Design review of a minibinder against human N-alpha-acetyltransferase 80

The binder covered a broad surface on the N-acetyltransferase domain of human N-alpha-acetyltransferase 80, made up of strands, parts of neighbouring helices and a long C-terminal loop. Nothing was measured: the structures and the outcomes alike were computed predictions.

Target sequence: LTLEPVHRRPELLDACADLINDQWPRSRTSRLHSLGQSSDAFPLCLMLLSPHPTLEAAPVVVGHARLSRVLNQPQSLLVETVVVARALRGRGFGRRLMEGLEVFARARGFRKLHLTTHDQVHFYTHLGYQLGEPVQGLVFTSRRLPAT

Starting binder, 94 residues: RSLRPPASDPIDFVLGNEEEADAAVAAAMAAGAPPTLLIRRPGELRWTSVPIRPGETIRDVLRRFLRENGIDEDDEYEFSLEYQPAGLYLYKRN

Folding the sequences together gives this model.
Amino acid sequence: LTLEPVHRRPELLDACADLINDQWPRSRTSRLHSLGQSSDAFPLCLMLLSPHPTLEAAPVVVGHARLSRVLNQPQSLLVETVVVARALRGRGFGRRLMEGLEVFARARGFRKLHLTTHDQVHFYTHLGYQLGEPVQGLVFTSRRLPAT
Amino acid sequence: RSLRPPASDPIDFVLGNEEEADAAVAAAMAAGAPPTLLIRRPGELRWTSVPIRPGETIRDVLRRFLRENGIDEDDEYEFSLEYQPAGLYLYKRN
């Protein structure tokens, strides 16, 4: 299993969109636009990839998470849109995804990961997450003021 | 056993253009969750939070901010929308 940004594997964009839309349906155009905004400057969309076992076929997109910066916390990231392929749930891929995000973030100098959940508290606390205060994410960081 | 995603999917705040951003703001205002526009010059570390008034577009808010602060409108500005996901907040130190 590998963890790769969607913007470095554009041939996997459609498969990634399908994965996320299975959990949260949105128009294909909107989902592809969102994934197309992924960049090294954040927000950054990461795919958990399984190599195809037998051939040159593209790897299988088994999971996804989005990383965005946290308002006024330059060493923190917000983890959103965490999903594992429905057929592969309950098999440890969620743990593999979260562990990969932690390694990815640490390698880039980030010292904290934040997230929210309604019903997966035990999963995340088992991985070492603990209660914290609300944080605010950023959806983009650049626009030029158009001429009046 | 299954991994459940966070409560929110921020897709509605992916800003492809001003019209999409203005529509997202209008929807949030109608839902009683008025958003805040974040503004800064490129290279600044701090964001300035500017409340959005009913009926304002993002461009309206920026013009108001510039005039209130005596700033020339020719400069580049970075924008973001303040976004606070719903749900129970957890964190982990690296």

Each round was made from the running best and compared with it. All substitutions were in the binder.

Round 1 made R1S at the tip of the N-terminal loop, where the arginine had no lasting contact with the target. Compared with the starting design, it produced equivalent predicted binding and was not kept. The serine only grazed target Q120, suggesting that this position contributed little.

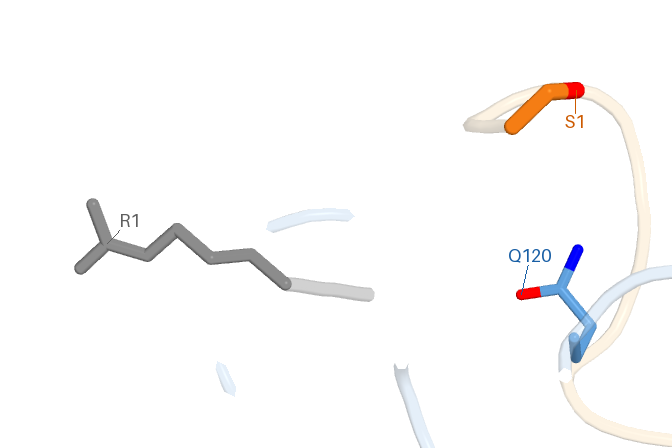
R1S near target Q120, with the old binder laid onto the new pose, the old side chain in gray, the new one in orange and target residues in blue. The close-ups each come from a single predicted structure, whose polar contacts are dashed; some don't hold up in repeat predictions, and the text doesn't count them.

Round 2 examined R4S+L15D+E82R+A86P. In the binder's loops, R4 had brushed target D119 and Q120, L15 had rested on target F140, and the A86 backbone had hydrogen-bonded to target T116. E82, in strand 3, had lain against target Q136. Predicted binding was enhanced, and the variant became the running best.

The pose shifted. Binder S4 hydrogen-bonded to target R89, and binder R82 formed a salt bridge with target E80, despite lying near the like charge of target R66. Binder D15 and P86 made only glancing contacts. The backbones of binder P5 and A7 gained hydrogen bonds to target Y124 and T81, respectively. A better seated N-terminal loop and the new charge pair may both have helped, but no substitution was isolated.

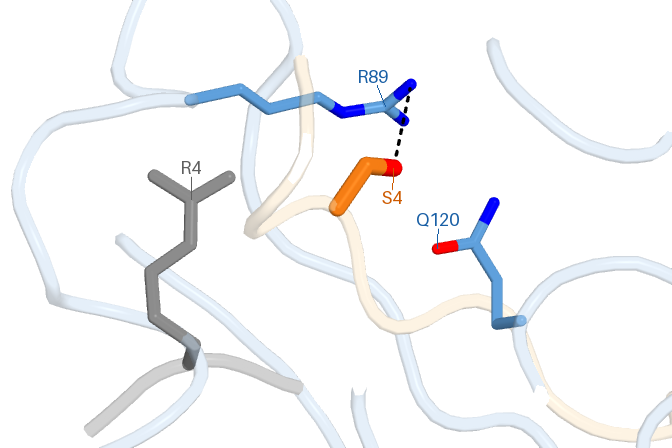
R4S with target R89 and Q120, the old binder laid onto the new pose.

Round 3 made P5L+A7S+V14Y+E20D. Binder P5 had nestled against target V82, V84, G94 and F123, while binder A7 had paired its backbone with target T81 and V82. Loop residue V14 had touched target H33, and E20 in helix 1 had engaged target R26, S27 and S30. The mutant's predicted binding was diminished, and it was set aside.

In a shifted pose, binder L5 kept the packing but lost the backbone hydrogen bond to target Y124. Binder S7 still bonded to target T81, but without the backbone pairing. Binder Y14 reached target Q37 and T141, while D20 lost its hold on the target. Disturbed backbone bonding along the N-terminal loop was a plausible cause.

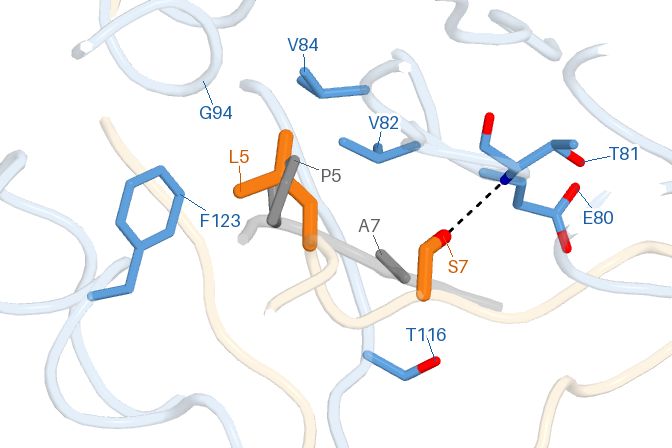
P5L+A7S with target T81, V82, V84, G94 and F123.

Round 4 made E18M+E78D+S80F+L88E. Binder E18 in helix 1 had grazed target L145, loop residue E78 had leaned on target R144, and S80 in strand 3 had hydrogen-bonded to target S142. L88 in strand 4 had paired with the backbone of target T117 and touched target L131. Relative to the running best, the set probably weakened the modelled association, and it was dropped.

Binder M18 and F80 lay against the target's C-terminal loop, and binder D78 formed a salt bridge with target R144. Binder E88 kept its pairing but traded target L131 for V121. Elsewhere, binder A7 lost its backbone bond to target T81, which may have outweighed the gains.

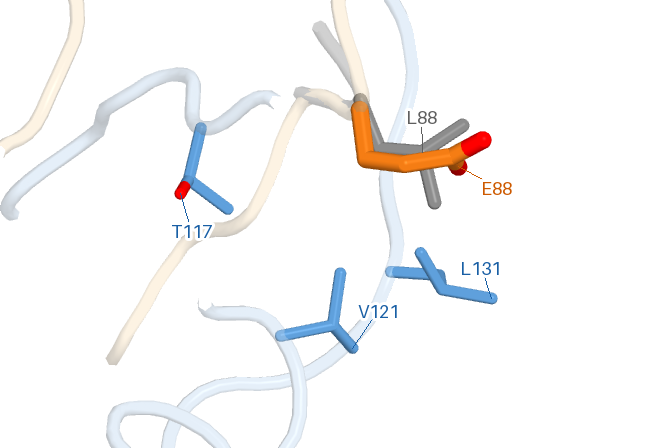
L88E with target T117, V121 and L131.

Round 5 made Y77E in a binder loop, where the tyrosine had just reached target A147. This loop substitution strengthened predicted binding and was carried forward. The glutamate made only faint contact with target L145, P146 and A147, so the contacts did not explain the gain. An acid might have suited a mostly exposed site beside the target loop bearing R143 and R144.

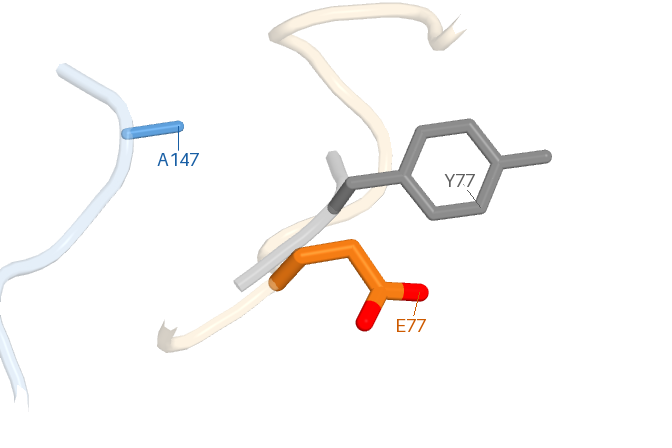
Y77E with target A147.

Round 6 made P42E+L62K+E77Y+R93L. All four binder residues had made only light contact: loop residue P42 with target R144, L62 in helix 2 and E77 with target L145 to A147, and R93 in strand 4 with target R111 and K112. Compared with the running best, the set produced looser predicted binding and was rejected.

Binder E42 and Y77 settled against target L145, and binder L93 against target K112, while binder K62 found no partner. Restoring the tyrosine undid the previous gain and likely accounted for some of the loss.

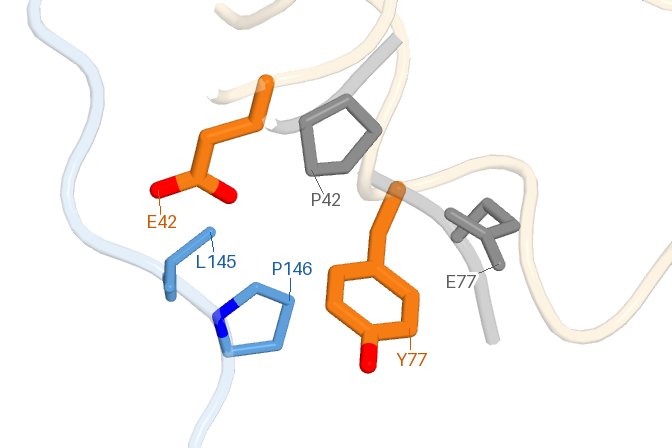
E77Y+P42E with target L145 and P146, the old binder laid onto the new pose.

Round 7 examined L3N+P5W+D12Q+L66N. In the binder's N-terminal loop, L3 had skimmed target G90 and F123, P5 had rested on target F123 and bonded to target Y124, and D12 had formed a salt bridge with target R66. L66 in helix 2 had grazed target A147. Modelled binding was diminished, and the running best stood.

Binder W5 kept the backbone bond but lay against target R89 and Q120 instead. Binder Q12 exchanged the salt bridge for contacts with target S34 and F140, and the two asparagines touched little or nothing. Losing the charge pair or the compact, rigid proline could have been responsible.

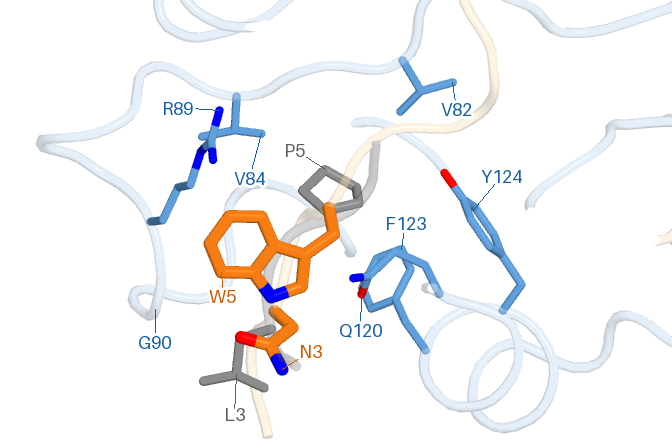
P5W+L3N with target R89, G90, Q120, F123 and Y124.

Round 8 made A24V in helix 1, where the alanine had no consistent target contact. The mutant's predicted binding was preserved, and it was not adopted. The valine reached target R26, but a small nonpolar contact with a flexible arginine probably offered little.

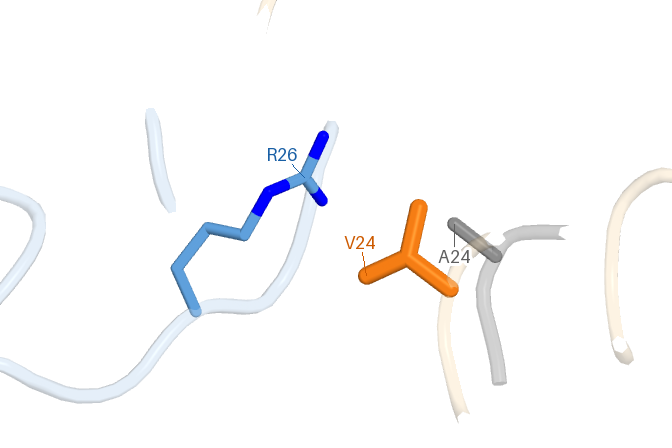
A24V with target R26.

Round 9 made D9N+E20D+R46S+N94Q. Binder D9, in the N-terminal loop, had formed salt bridges with target R26 and R31, and binder E20 had hydrogen-bonded to target S27 and S30. Loop residue R46 had lain on target L71, and the terminal N94 had engaged target E102, R106, F110 and R111. Relative to the running best, the set weakened the predicted association and was discarded.

Neutral binder N9 still hydrogen-bonded to target R31 but lost both salt bridges. Binder D20 kept target S27 but not S30, binder S46 scarcely reached target L71, and binder Q94 lost the bonds to the backbone of target E102 and F110. Removing an acid from beside two arginines was a likely cost, though it was not tested alone.

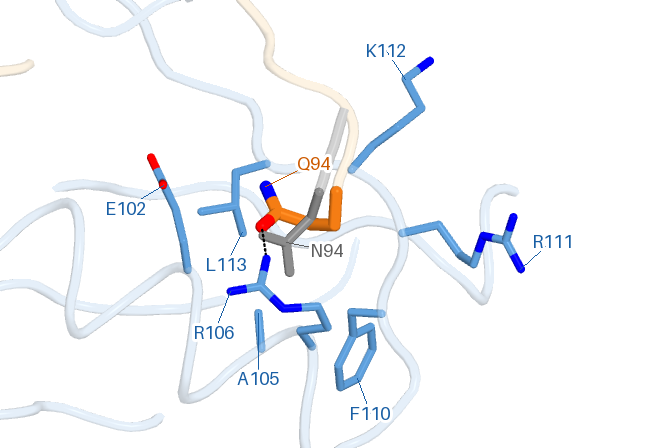
N94Q with target E102, R106, F110 and R111.

Round 10 made S8Q. The serine had paired its backbone with target T81 and T116 and made a further hydrogen bond to the latter. This N-terminal loop substitution weakened computed binding and was not kept. The glutamine retained the pairing but pressed against target T116 without the extra bond. Its longer side chain probably fitted poorly between the two target strands.

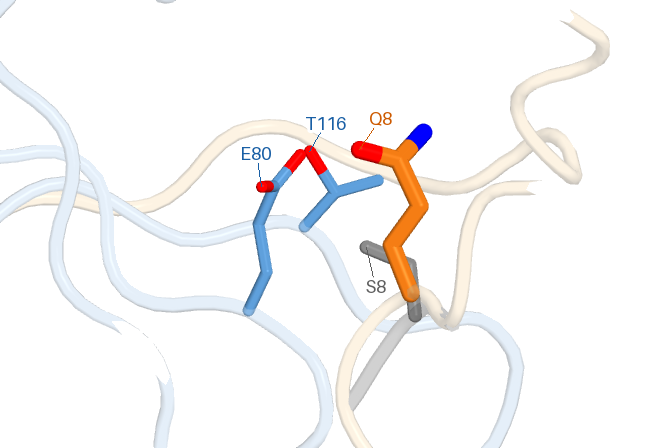
S8Q with target E80 and T116.

Round 11 made F13V further along that loop, where the phenylalanine had only brushed target R143. Compared with the running best, it produced tighter predicted binding and was carried forward. The valine lightly touched target R143 and L145, leaving the gain unexplained by contacts. A smaller side chain may have been easier to accommodate beside the target's loop.

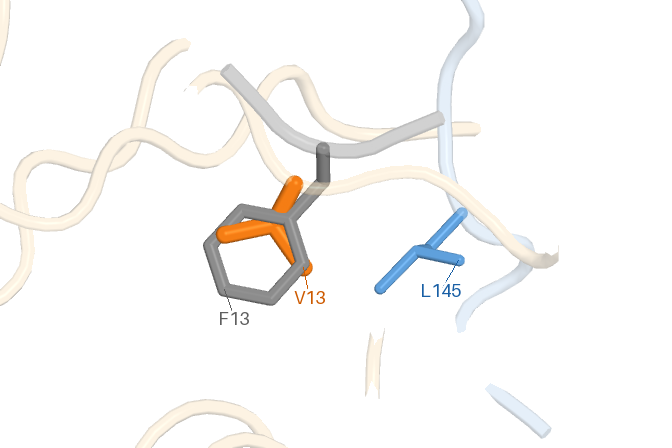
F13V with target L145.

Round 12 examined S8T, replacing the serine bonded to target T81 and T116. Predicted binding was essentially unaffected, so the serine stayed. The threonine kept both backbone pairings and rested on target T116 and T117 without the extra hydrogen bond. That bond therefore seemed dispensable, and an added methyl group tolerable.

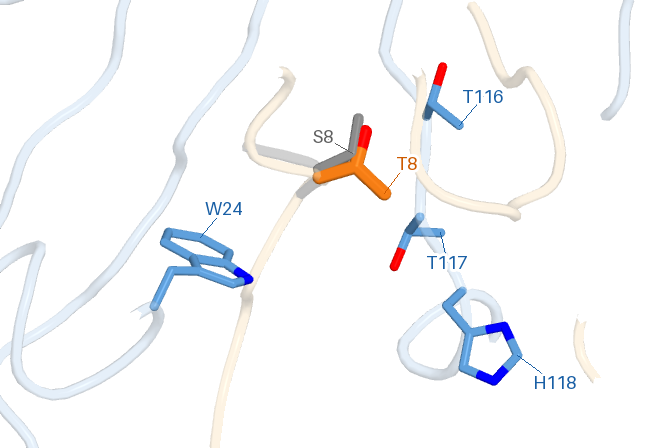
S8T with target W24, T116, T117 and H118.

Round 13 made E78D alone, shortening the loop glutamate that had leaned on target R144. The mutant's modelled binding was preserved, and the running best was unchanged. The aspartate only skirted target R143 and R144, while the backbones of binder D15 and E77 gained bonds to target R143. The length of this acid appeared to matter little.

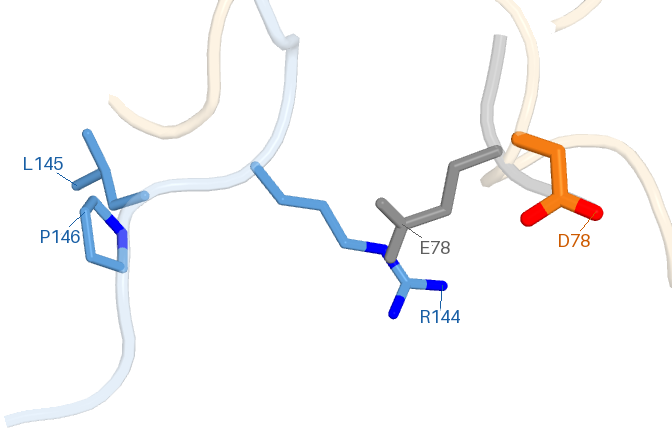
E78D with target R144, L145 and P146.

Round 14 made E78Q, removing the charge from the same residue beside target R144. Relative to the running best, it did not appreciably alter the predicted association and was not adopted. The glutamine held no stable target contact, implying that neither the charge nor the packing here was important.

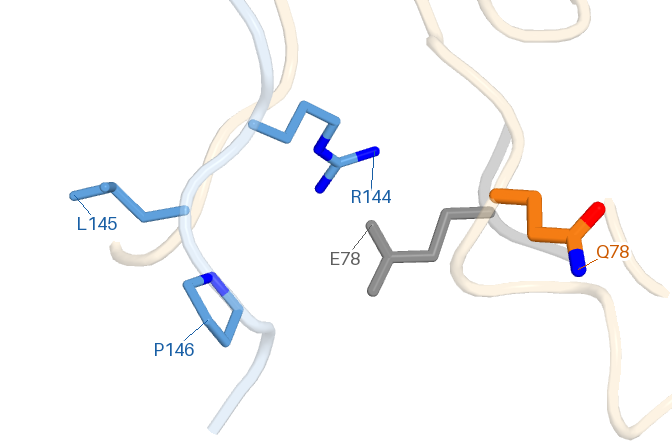
E78Q with target R144, L145 and P146.

Round 15 made A33L+R59N+F79D+K92M. In the binder's loops, A33 had touched target H118 and F79 had paired with the backbone of target L145. R59 in helix 2 had bonded to the backbone of target P146. K92 in strand 4 had formed a salt bridge with target E102 and bonds to the backbone of target L113 and L127. These scattered substitutions greatly weakened predicted binding and were rejected.

The binder could no longer be placed reliably on the target, so no new contacts could be read. Losing the lysine's salt bridge may have loosened the strand, or replacing an aromatic residue with an acid may have disturbed the fold, but neither was isolated.

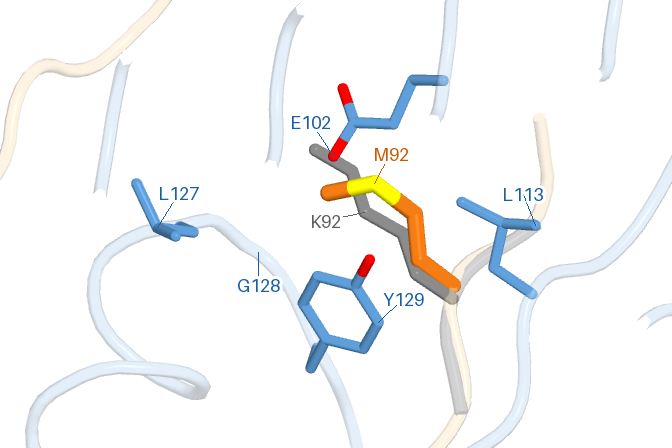
K92M with target E102, L113, L127, G128 and Y129.

Round 16 made P6S+R46L+L88E+R93L. Binder P6, in the N-terminal loop, had touched target Q23, W24 and Q120, with a backbone bond to target T117. Binder R46 and L88 had rested on target L71 and L131, respectively, and binder R93 had grazed target R111 and K112. Compared with the running best, the set produced equivalent predicted binding and was not kept.

Binder S6 and E88 retained their backbone bonds to target T117, binder L46 still met target L71, and binder L93 lay on target K112. The surviving backbone bonds may have explained the tolerance, although opposing effects could have cancelled.

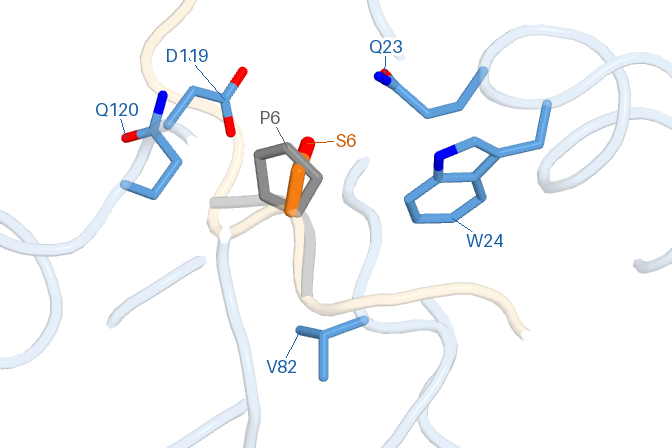
P6S with target Q23, W24 and Q120.

Round 17 examined S8G, removing the side chain from the residue paired with target T81 and T116. Computed binding was largely unaffected, and the serine was retained. The glycine paired only with target T81. With glycine, serine and threonine comparable and glutamine worse, small size seemed to matter more here than the hydroxyl.

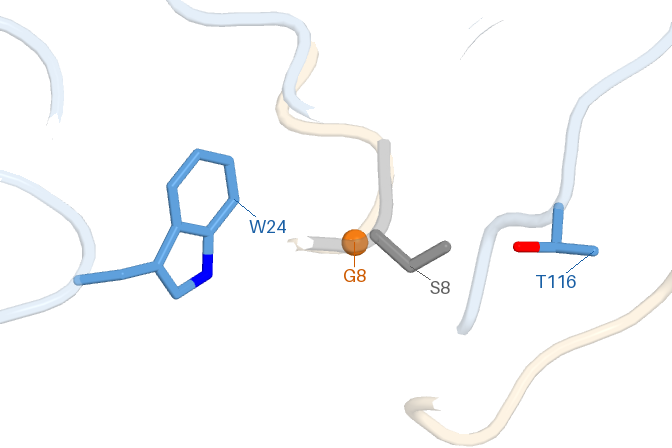
S8G with target W24 and T116.

The overall best was the round 11 design, carrying R4S+F13V+L15D+Y77E+E82R+A86P. It was predicted to bind far better than the start, with a confidently modelled interface.

Final binder: RSLSPPASDPIDVVDGNEEEADAAVAAAMAAGAPPTLLIRRPGELRWTSVPIRPGETIRDVLRRFLRENGIDEDDEEEFSLRYQPPGLYLYKRN

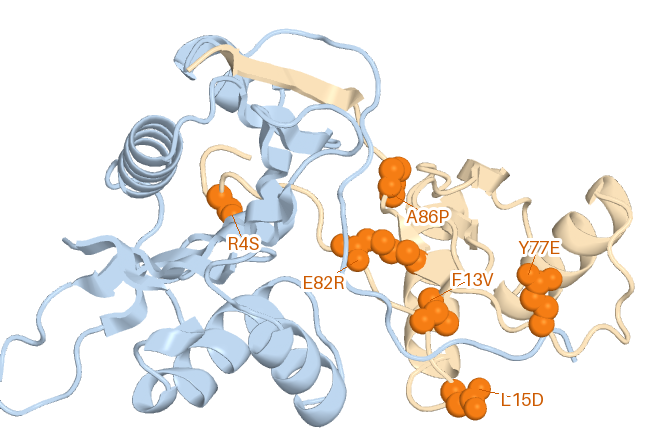
The final complex, with the target in pale blue, the binder in pale orange and side chains that differ from the start as orange spheres.

The predictions favored a binder that paired its backbone with the target along two stretches. The first, binder positions 5 to 9, ran past target T81, V82 and T116. It did best with a small residue at 8 and, on the evidence of combined substitutions only, proline at 5, alanine at 7 and an acid at 9 facing target R26 and R31. The second, binder positions 88 to 94, followed target R111 to T117. There the best design kept large hydrophobic or aromatic residues at 89 to 91, which were never varied, along with lysine at 92 facing target E102 and asparagine at 94.

Around these stretches, the predictions favored valine over phenylalanine at binder position 13 and glutamate over tyrosine at 77. Arginine at 82, opposite target E80, was favored as part of a group, while binder positions 1, 24 and 78 tolerated the single substitutions tried. The changes to avoid were a long side chain at binder position 8 and, less certainly, added bulk at 5 or loss of charge at 9 or 92.